Shaping a minibinder for a PIG-L family deacetylase

A lone tryptophan stands among the strand residues at one site on the PIG-L family deacetylase of Stappia sediminis, the target of this 63-residue minibinder. All structures and outcomes here are predicted by computer, and no binding has been measured.

Target sequence: MEGSRKPVLIIAPHPDDETLGAGGILLRARDAGRPIHWLIVTQISTSDGWPRDKVDRREREIKAVAEAFRFEAVHRLEFASALLDTLPLGNIVGAIGNVVRKVEPEILLLPHRGDAHSDHQVVHDAGAACAKWFRYPSIKWTLSYETLSETDASVRNAEDFRANFFADITPYLDEKVRIAKLFGDEMQAFPFPRSEEAIRALAAVRGVASGCRSAEAFMLHRARI

Starting binder: LAVVDIIDKDGKKYHYVFDPYEVVIVLKDDKLIIRSGGVVIVITFGDGDTASIDIMTEEEYNQ

Predicted complex (target, then binder):
Amino acid sequence: MEGSRKPVLIIAPHPDDETLGAGGILLRARDAGRPIHWLIVTQISTSDGWPRDKVDRREREIKAVAEAFRFEAVHRLEFASALLDTLPLGNIVGAIGNVVRKVEPEILLLPHRGDAHSDHQVVHDAGAACAKWFRYPSIKWTLSYETLSETDASVRNAEDFRANFFADITPYLDEKVRIAKLFGDEMQAFPFPRSEEAIRALAAVRGVASGCRSAEAFMLHRARI
Amino acid sequence: LAVVDIIDKDGKKYHYVFDPYEVVIVLKDDKLIIRSGGVVIVITFGDGDTASIDIMTEEEYNQ
């Protein structure tokens, strides 16, 4: 983990999932000298019925967030938002696999499979297919992140988020919150789940669970150290 | 199950399988701290691919 300069790849079904779920560990990894890569699986577009101003704002937000994290690269797959479950899984696996082969990440970050949004389930399954060590030998760590409004809102009891990995993000929490606010349409006042107070409260609770002032929680699926 | 594979500086391989409902893993400072079943494994990362590994009981860790 520490002392390695090998890449981190975060796979986000939608822009903001990466910040809400893993913004702290991404900043921690960047400060440790790791290249961080952002894979955005879906997009919004006018051809899918989105207003032009919303599409243009989203593009400005993506650019601002990429600059704020200092991502080494942003990888865009351009599948239609909310429609991933209508596509052959193999198309999505193939597209993700191409990025994984190019980036050669040591650490792979996936959305939680049990999240409320169907796009999170599809991205998890497709990303997990790209985590086989014999096909993608760079990957040593595979983790799933929790996402406010998705993991906490899920009624999928069999797929509960059961955190067993905690990253100390105490020095990074303020920057995570600042970056989250760049997605202006996604943030609202507490008790809305995507709020500054909710982000800080979750980090404090995960900190208590792990002996840190503030932590991000993950499900570890596989590690090779 | 949570699986942790470790290869030390001599190429010796260690394979740990943990109950995901019991194991707690914390990344803090330069350390990875793995706690399960009264056993604590502390991995301290060094330069490059080097790491030191300390294995102790929960009681020893808390002293």
């Amino acid at each position: 983990m520490e002392g390695s300069r090998k890449p981190v790849l975060i796979i986000a079904p939608h822009p903001d999932d990466e910040t809400l779920g893993a913004g702290g560990i991404l900043l921690r990894a960047r400060d440790a000298g790791r290249p961080i890569h952002w894979l955005i699986v879906t997009q919004i577009s006018t051809s899918d019925g989105w207003p032009r101003d919303k599409v243009d704002r989203r593009e400005r937000e993506i650019k601002a967030v990429a600059e704020a994290f200092r991502f080494e690269a942003v990888h865009r797959l351009e599948f239609a938002s909310a429609l991933l479950d209508t596509l052959p899984l193999g198309n999505i696996v193939g597209a993700i696999g191409n990025v994984v082969r190019k980036v050669e990440p040591e650490i792979l970050l996936l959305p939680h499979r049990g999240d409320a949004h169907s796009d999170h389930q599809v991205v998890h399954d497709a990303g997990a297919a790209c985590a086989k060590w014999f096909r993608y030998p760079s990957i040593k760590w595979t983790l799933s992140y929790e996402t406010l409004s998705e993991t906490d809102a899920s009624v999928r009891n069999a797929e509960d988020f059961r955190a067993n990995f905690f990253a100390d993000i105490t020095p990074y929490l303020d920057e995570k919150v600042r970056i989250a606010k760049l997605f202006g349409d996604e943030m609202q006042a507490f008790p809305f789940p995507r709020s500054e107070e909710a982000i800080r409260a979750l980090a404090a609770v995960r900190g208590v669970a792990s002996g840190c002032r503030s932590a991000e929680a993950f499900m570890l699926h596989r590690a090779r150290i | 199950l949570a699986v942790v594979d470790i290869i030390d500086k001599d190429g010796k391989k260690y394979h740990y399988v943990f109950d995901p409902y019991e194991v707690v893993i914390v990344l803090k400072d330069d350390k990875l701290i793995i706690r399960s079943g009264g056993v604590v494994i502390v991995i301290t990362f060094g330069d490059g691919d080097t790491a030191s590994i300390d294995i102790m009981t929960e009681e020893e860790y808390n002293q």

At the start, the binder's third strand (including V24 to K28) forms backbone hydrogen bonds with the target's N164, F166 and D168. Its first strand pairs with the target's final strand at A223 and I225. Mutations always refer to the binder, and each mutant is built from and compared with the best design so far, initially the starting one.

Problem: What do D5P in the first strand and L27F in the third do?

Solution: The mutant is a much poorer predicted binder, with no reliable placement on the target. D5 had bonded through its backbone to the target's A223 and I225, and proline lacks the amide hydrogen used in strand pairing. Phenylalanine may also crowd L27's place among the target's M1, R28, F165 and A167.

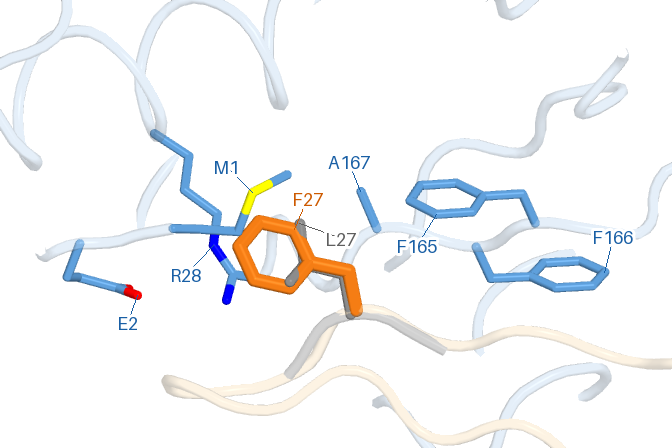
L27F beside the target's M1, R28, F165 and A167, with the old side chain gray, the new one orange and target residues blue. Here and below, any dashes link polar atoms that lie close in one sampled model; the text goes by what most predictions agree on, which may be fewer bonds.

Problem: How does the design fare with D5Y and the loop mutations D29W and G48L?

Solution: Binding is predicted to be severely impaired, and no dependable pose emerges. D5 had lain against the target's R224, D29 had a backbone hydrogen bond to its R28, and G48 grazed its G3 and S4. Added bulk might interfere at any of these places.

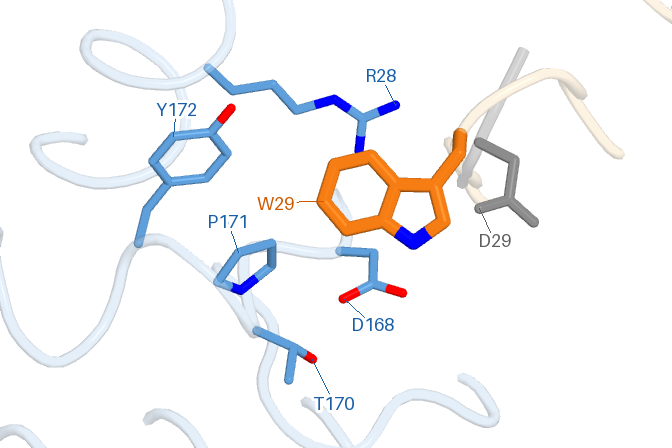
D29W with the target's R28, D168 and Y172.

Problem: What follows from V3N and V4I in the first strand, together with D29S?

Solution: This is a poorer predicted binder. N3 stays marginal and I4 keeps valine's contact with the target's I225, but S29 loses the hydrogen bond to the target's R28. Although the binder's K28 picks up such a bond, it leaves the target's D168, and the binder's L32 leaves F165. These losses may outweigh the gains.

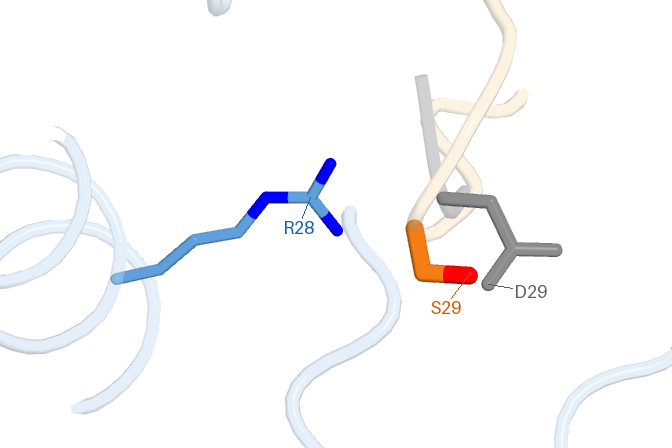
D29S with the target's R28.

Problem: What happens with Y21W in a loop and L27I and K28A in the third strand?

Solution: Predicted binding falls sharply, leaving no trustworthy pose. Y21 had rested on the target's R162, L27 beside its F165, and K28 against its D168 while bonding to the backbone of its G211. Alanine could not make that side-chain bond, but the cause cannot be assigned to one mutation.

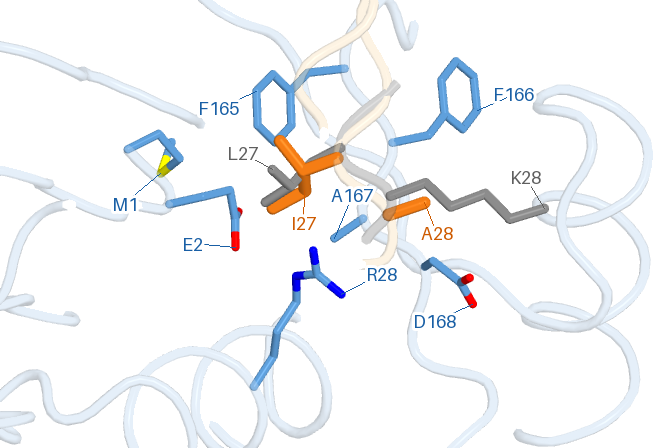
L27I and K28A with the target's R28, F165 and D168.

Problem: What is the effect of Y21D with I55F in the sixth strand?

Solution: Predicted binding is essentially unchanged, so neither is kept. The negative D21 forms a salt bridge with the target's positive R162, perhaps an even trade for tyrosine's packing there. Position 55 makes no lasting contact with either side chain.

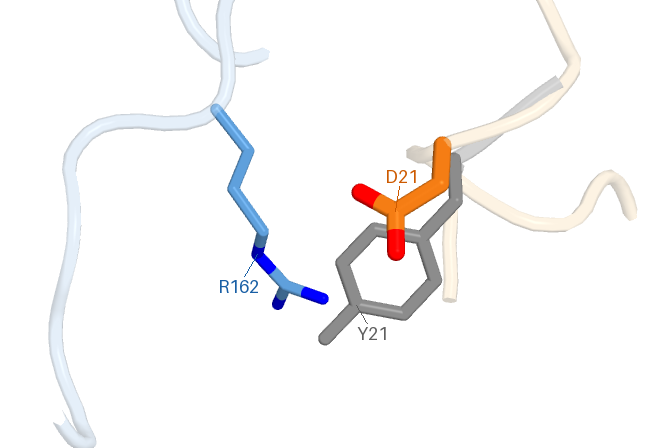
Y21D with the target's R162.

Problem: How do A2N, V3I and D5P, all in the first strand, affect the design?

Solution: They are predicted to impair binding greatly, and the binder finds no convincing position. A2 and V3 had only brushed the target, whereas D5 paired with its A223 and I225. Proline's disruption of strand pairing is again a plausible cause, though it is never tested alone.

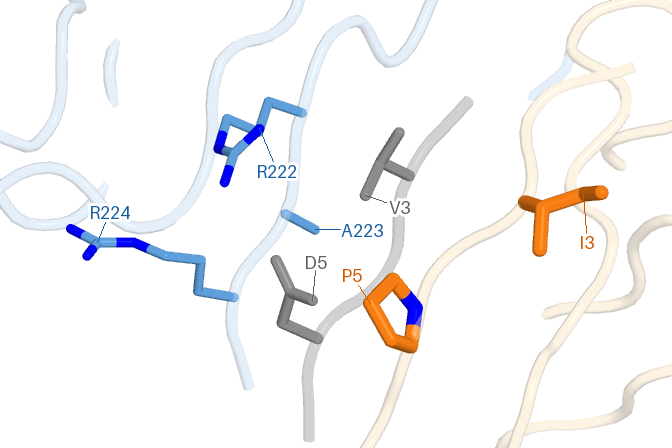
D5P and V3I, laid onto the earlier design's pose, with the target's R222, A223 and R224.

Problem: What about L27I with L32W in the fourth strand?

Solution: The mutant is about as good a predicted binder as before and is not adopted. I27 preserves leucine's contacts, suggesting that L27I alone does not explain the earlier setback. W32 stays against the target's W141 and F165 and also reaches I225, while the binder's F45 loses the target's M1. Both positions seem to tolerate these hydrophobic replacements.

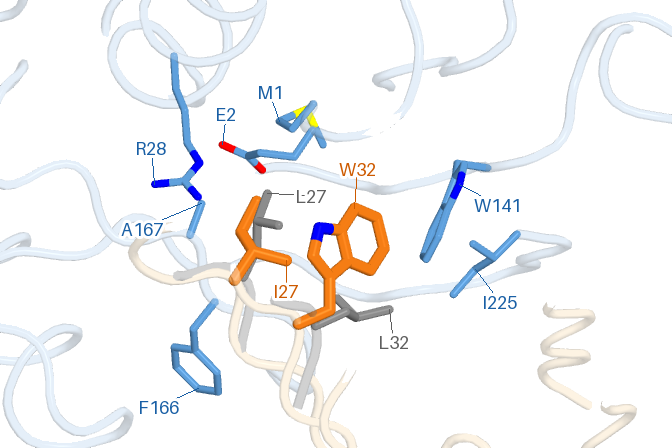
L27I and L32W with the target's M1, R28, W141 and I225.

Problem: What do the loop mutations F45D and G48M do?

Solution: They are predicted to impair binding. F45 had covered the target's M1 and E2, whereas D45 only skims M1 and G3. A short, negative side chain probably suits neither methionine nor glutamate as a neighbor. M48 finds no regular partner, and the binder's Y21 loses the target's R162.

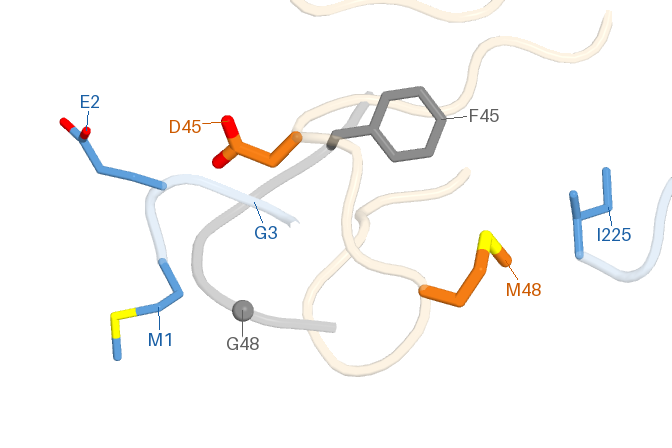
F45D and G48M with the target's M1, E2 and G3.

Problem: What comes of K28I, V39Q in the fifth strand, and I55F?

Solution: The result is a much better predicted binder, and all three mutations are carried forward. I28 still lies against the target's D168 but gives up lysine's bond to G211, and Q39 has no steady contact. The binder shifts, bringing F55 against the target's L220 and H221, and F45 against its W141 and I225.

The binder's sixth strand now takes over from the first in pairing with the target's A223 and I225. The extra hydrophobic contact may explain the gain, but no mutation can claim it alone: I55F made no such contact when tried with Y21D.

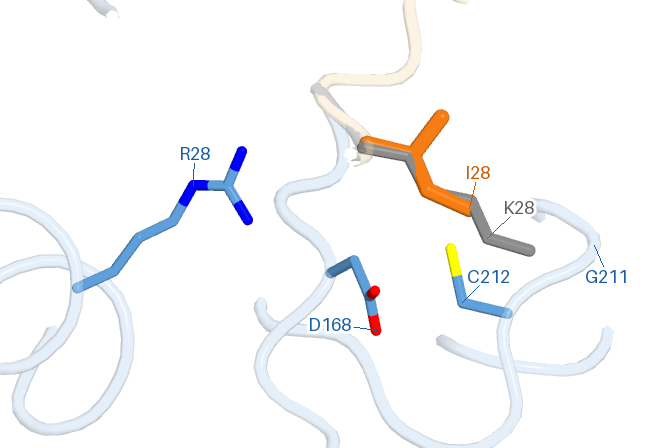
K28I with the target's R28, D168, G211 and C212.

Problem: How do A51Y and S52D in the sixth strand change things?

Solution: Predicted binding weakens. Y51 still touches the target's I225 but loses alanine's backbone bond to it. D52 leaves the target's R224 despite their opposite charges. The pose moves, and the binder's first strand pairs with the target instead, suggesting that the sixth no longer fits as well.

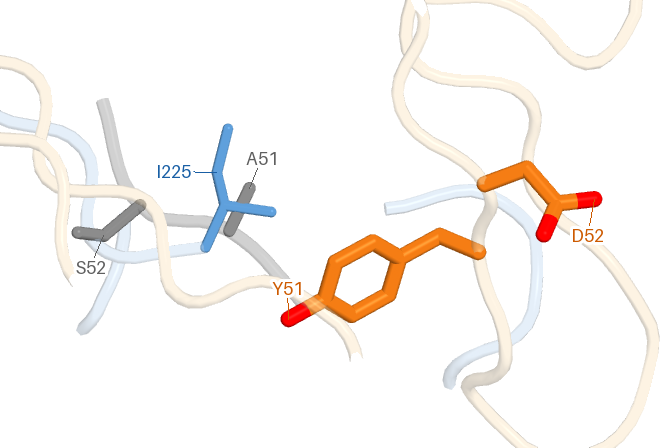
A51Y and S52D with the target's I225, the old binder laid onto the new pose.

Problem: What do L32R and R35Q in the fourth strand bring?

Solution: They make a far poorer predicted binder. R32 touches the target's W141 and I225 but loses F165, and Q35 gives up a faint contact with the target's S210. As the binder shifts, its L27 loses the target's R28. A charge probably sits badly where leucine met aromatic rings.

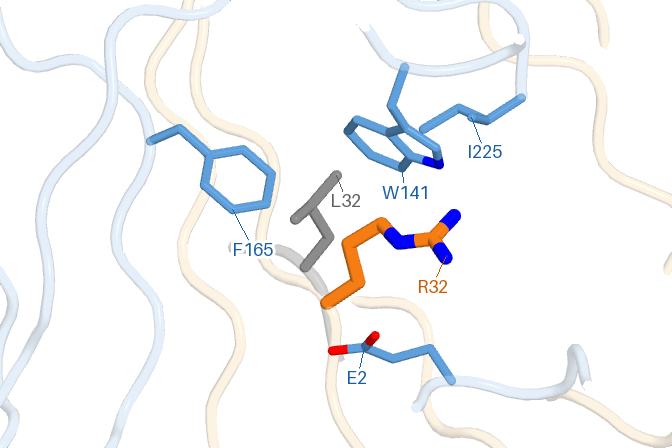
L32R with the target's W141, F165 and I225.

Problem: What is the result of V24T and L27N in the third strand, plus F45E?

Solution: A large loss of binding is predicted. T24 stays on the target's F166. N27 keeps its strand pairing but no longer packs against the target's M1, R28 or A167, and E45 leaves the target's W141 and I225. New hydrogen bonds from both residues apparently cannot replace the hydrophobic contact, and in the shifted pose the binder's A51 also comes unpaired.

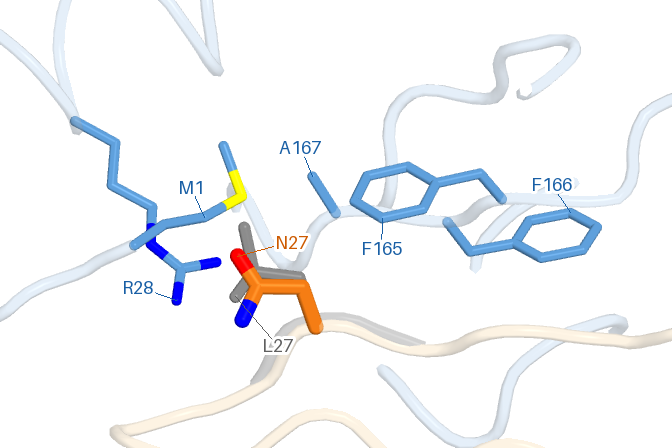
L27N with the target's M1, R28, F165 and A167.

Problem: How does the design respond to V24N and S52Y?

Solution: The pair is predicted to impair binding heavily. V24 had nestled against the target's F166, which the polar N24 only grazes. Y52 retains contact with the target's R224, and the binder's D54 gains a salt bridge to R222. Lost packing at position 24 is the likelier cause, though it is not isolated.

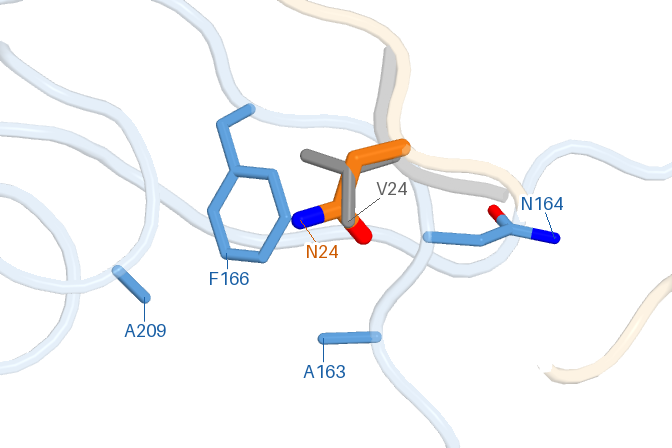
V24N with the target's N164, F166 and A209.

Problem: What happens when D29N and L32F join I53A in the sixth strand?

Solution: This mutant is a much poorer predicted binder. I53 had lain against the target's L220 and A223 and paired with the A223 backbone, while A53 holds no contact and the pose changes. N29 loses the bond to the target's R28. F32 keeps the target's W141 and F165 and adds M1, so the other two mutations look more suspect.

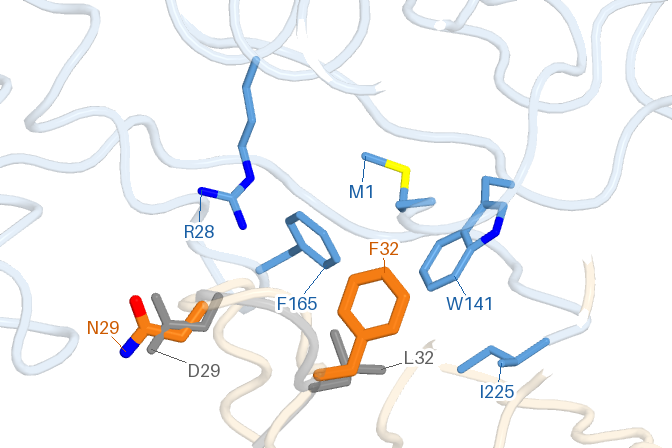
L32F and D29N with the target's M1, R28, W141 and F165.

Problem: What do D29R, I53H and F55Y do together?

Solution: Predicted binding drops steeply. R29 keeps the backbone bond to the target's R28, but H53 and Y55 both lose their hold on the surface around the target's L220. The binder moves, and its D5 pairs with the target's I225 again. The more polar side chains may suit this patch less well.

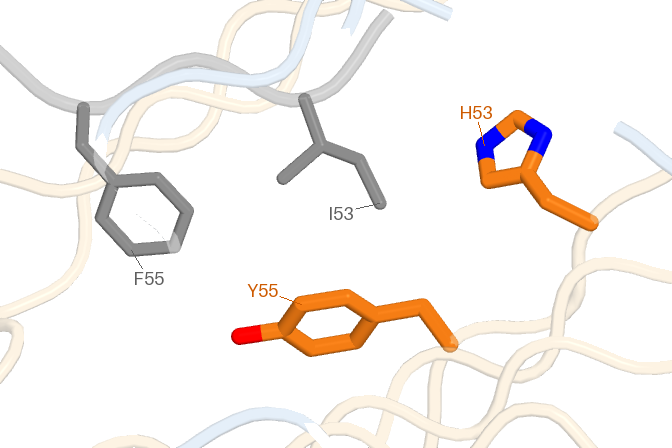
I53H and F55Y, with the old binder laid onto the new pose and no target residue near enough to draw.

Problem: What is the effect of I28Y with L32Q?

Solution: Binding is predicted to suffer badly. Y28 keeps the target's D168 and adds C212. Q32 bonds to the backbone of the target's M1 and still touches W141, but leaves F165 as the pose shifts. The resemblance to L32R suggests that position 32 needs a hydrophobic side chain.

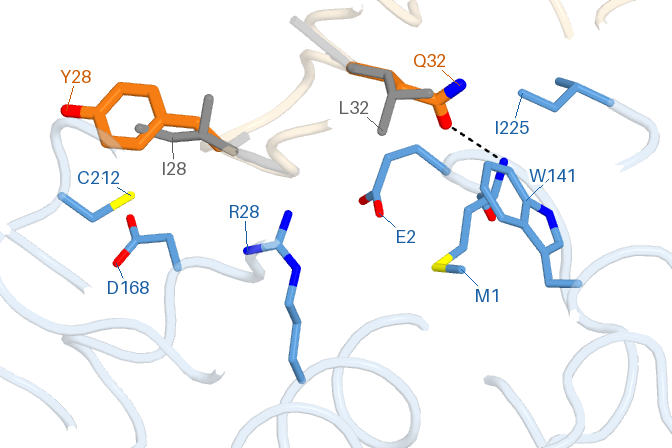
L32Q and I28Y with the target's M1, W141, D168 and C212.

Problem: How does Y21D fare alongside the loop mutation D49I?

Solution: The two are predicted to improve binding and are carried forward. D21 again trades packing for a salt bridge with the target's R162. I49, like the aspartate before it, only brushes the target's I225, and the binder's I43 loses that residue. The bridge may help in this pose, but it brought no net gain earlier, so the contacts do not fully explain the result.

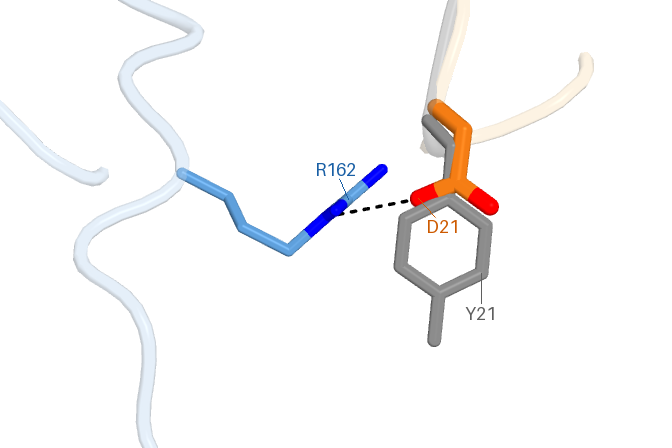
Y21D with the target's R162.

Problem: What follows from L27A and the loop mutation D30V?

Solution: The mutant is a poorer predicted binder. A27 retains its strand pairing and its contact with the target's F165, but no longer packs against the target's M1, R28 and A167. V30 settles against the target's E2, apparently too little to make up for the space leucine filled.

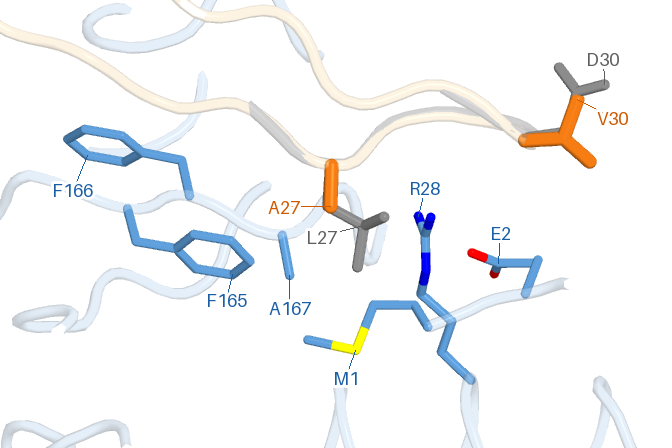
L27A and D30V with the target's M1, E2, R28 and A167.

The best design overall carries Y21D, K28I, V39Q, D49I and I55F. It is a far better predicted binder than the starting design, and its interface is modelled with confidence.

Final binder: LAVVDIIDKDGKKYHYVFDPDEVVIVLIDDKLIIRSGGQVIVITFGDGITASIDFMTEEEYNQ

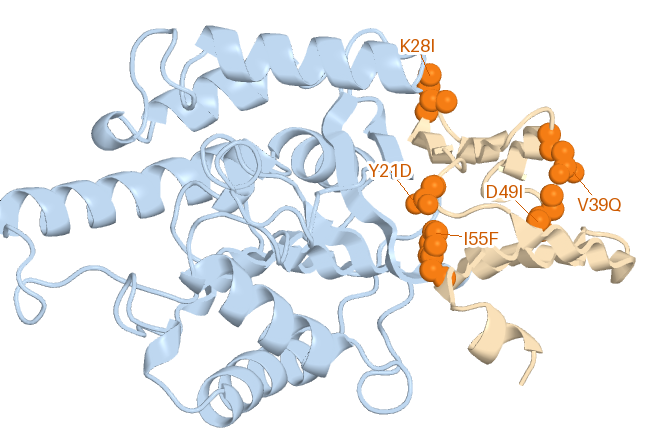
The final complex, with the target pale blue, the binder pale orange and side chains that differ from the start as orange spheres.

The predictions favor a binder that pairs with two target strands: binder residues 25 and 27 with N164, F166 and D168, and residues 51 and 53 with I225 and A223. Around this pairing they favor hydrophobic side chains, with valine at 24 against the target's F166, leucine or isoleucine at 27 beside its F165 and A167, leucine or tryptophan at 32 and phenylalanine at 45 against its W141, and isoleucine at 53 and phenylalanine at 55 over its L220. The best design also has isoleucine at 28, small residues at 51 and 52, and aspartates at 21, 29 and 54 meeting the target's R162, R28 and R224.

Because mutations always come in groups, the cautions are inferences. The predictions argue against proline in a pairing strand, against shrinking positions 27 or 53, and against polar or charged replacements at the hydrophobic positions, even when these add a hydrogen bond.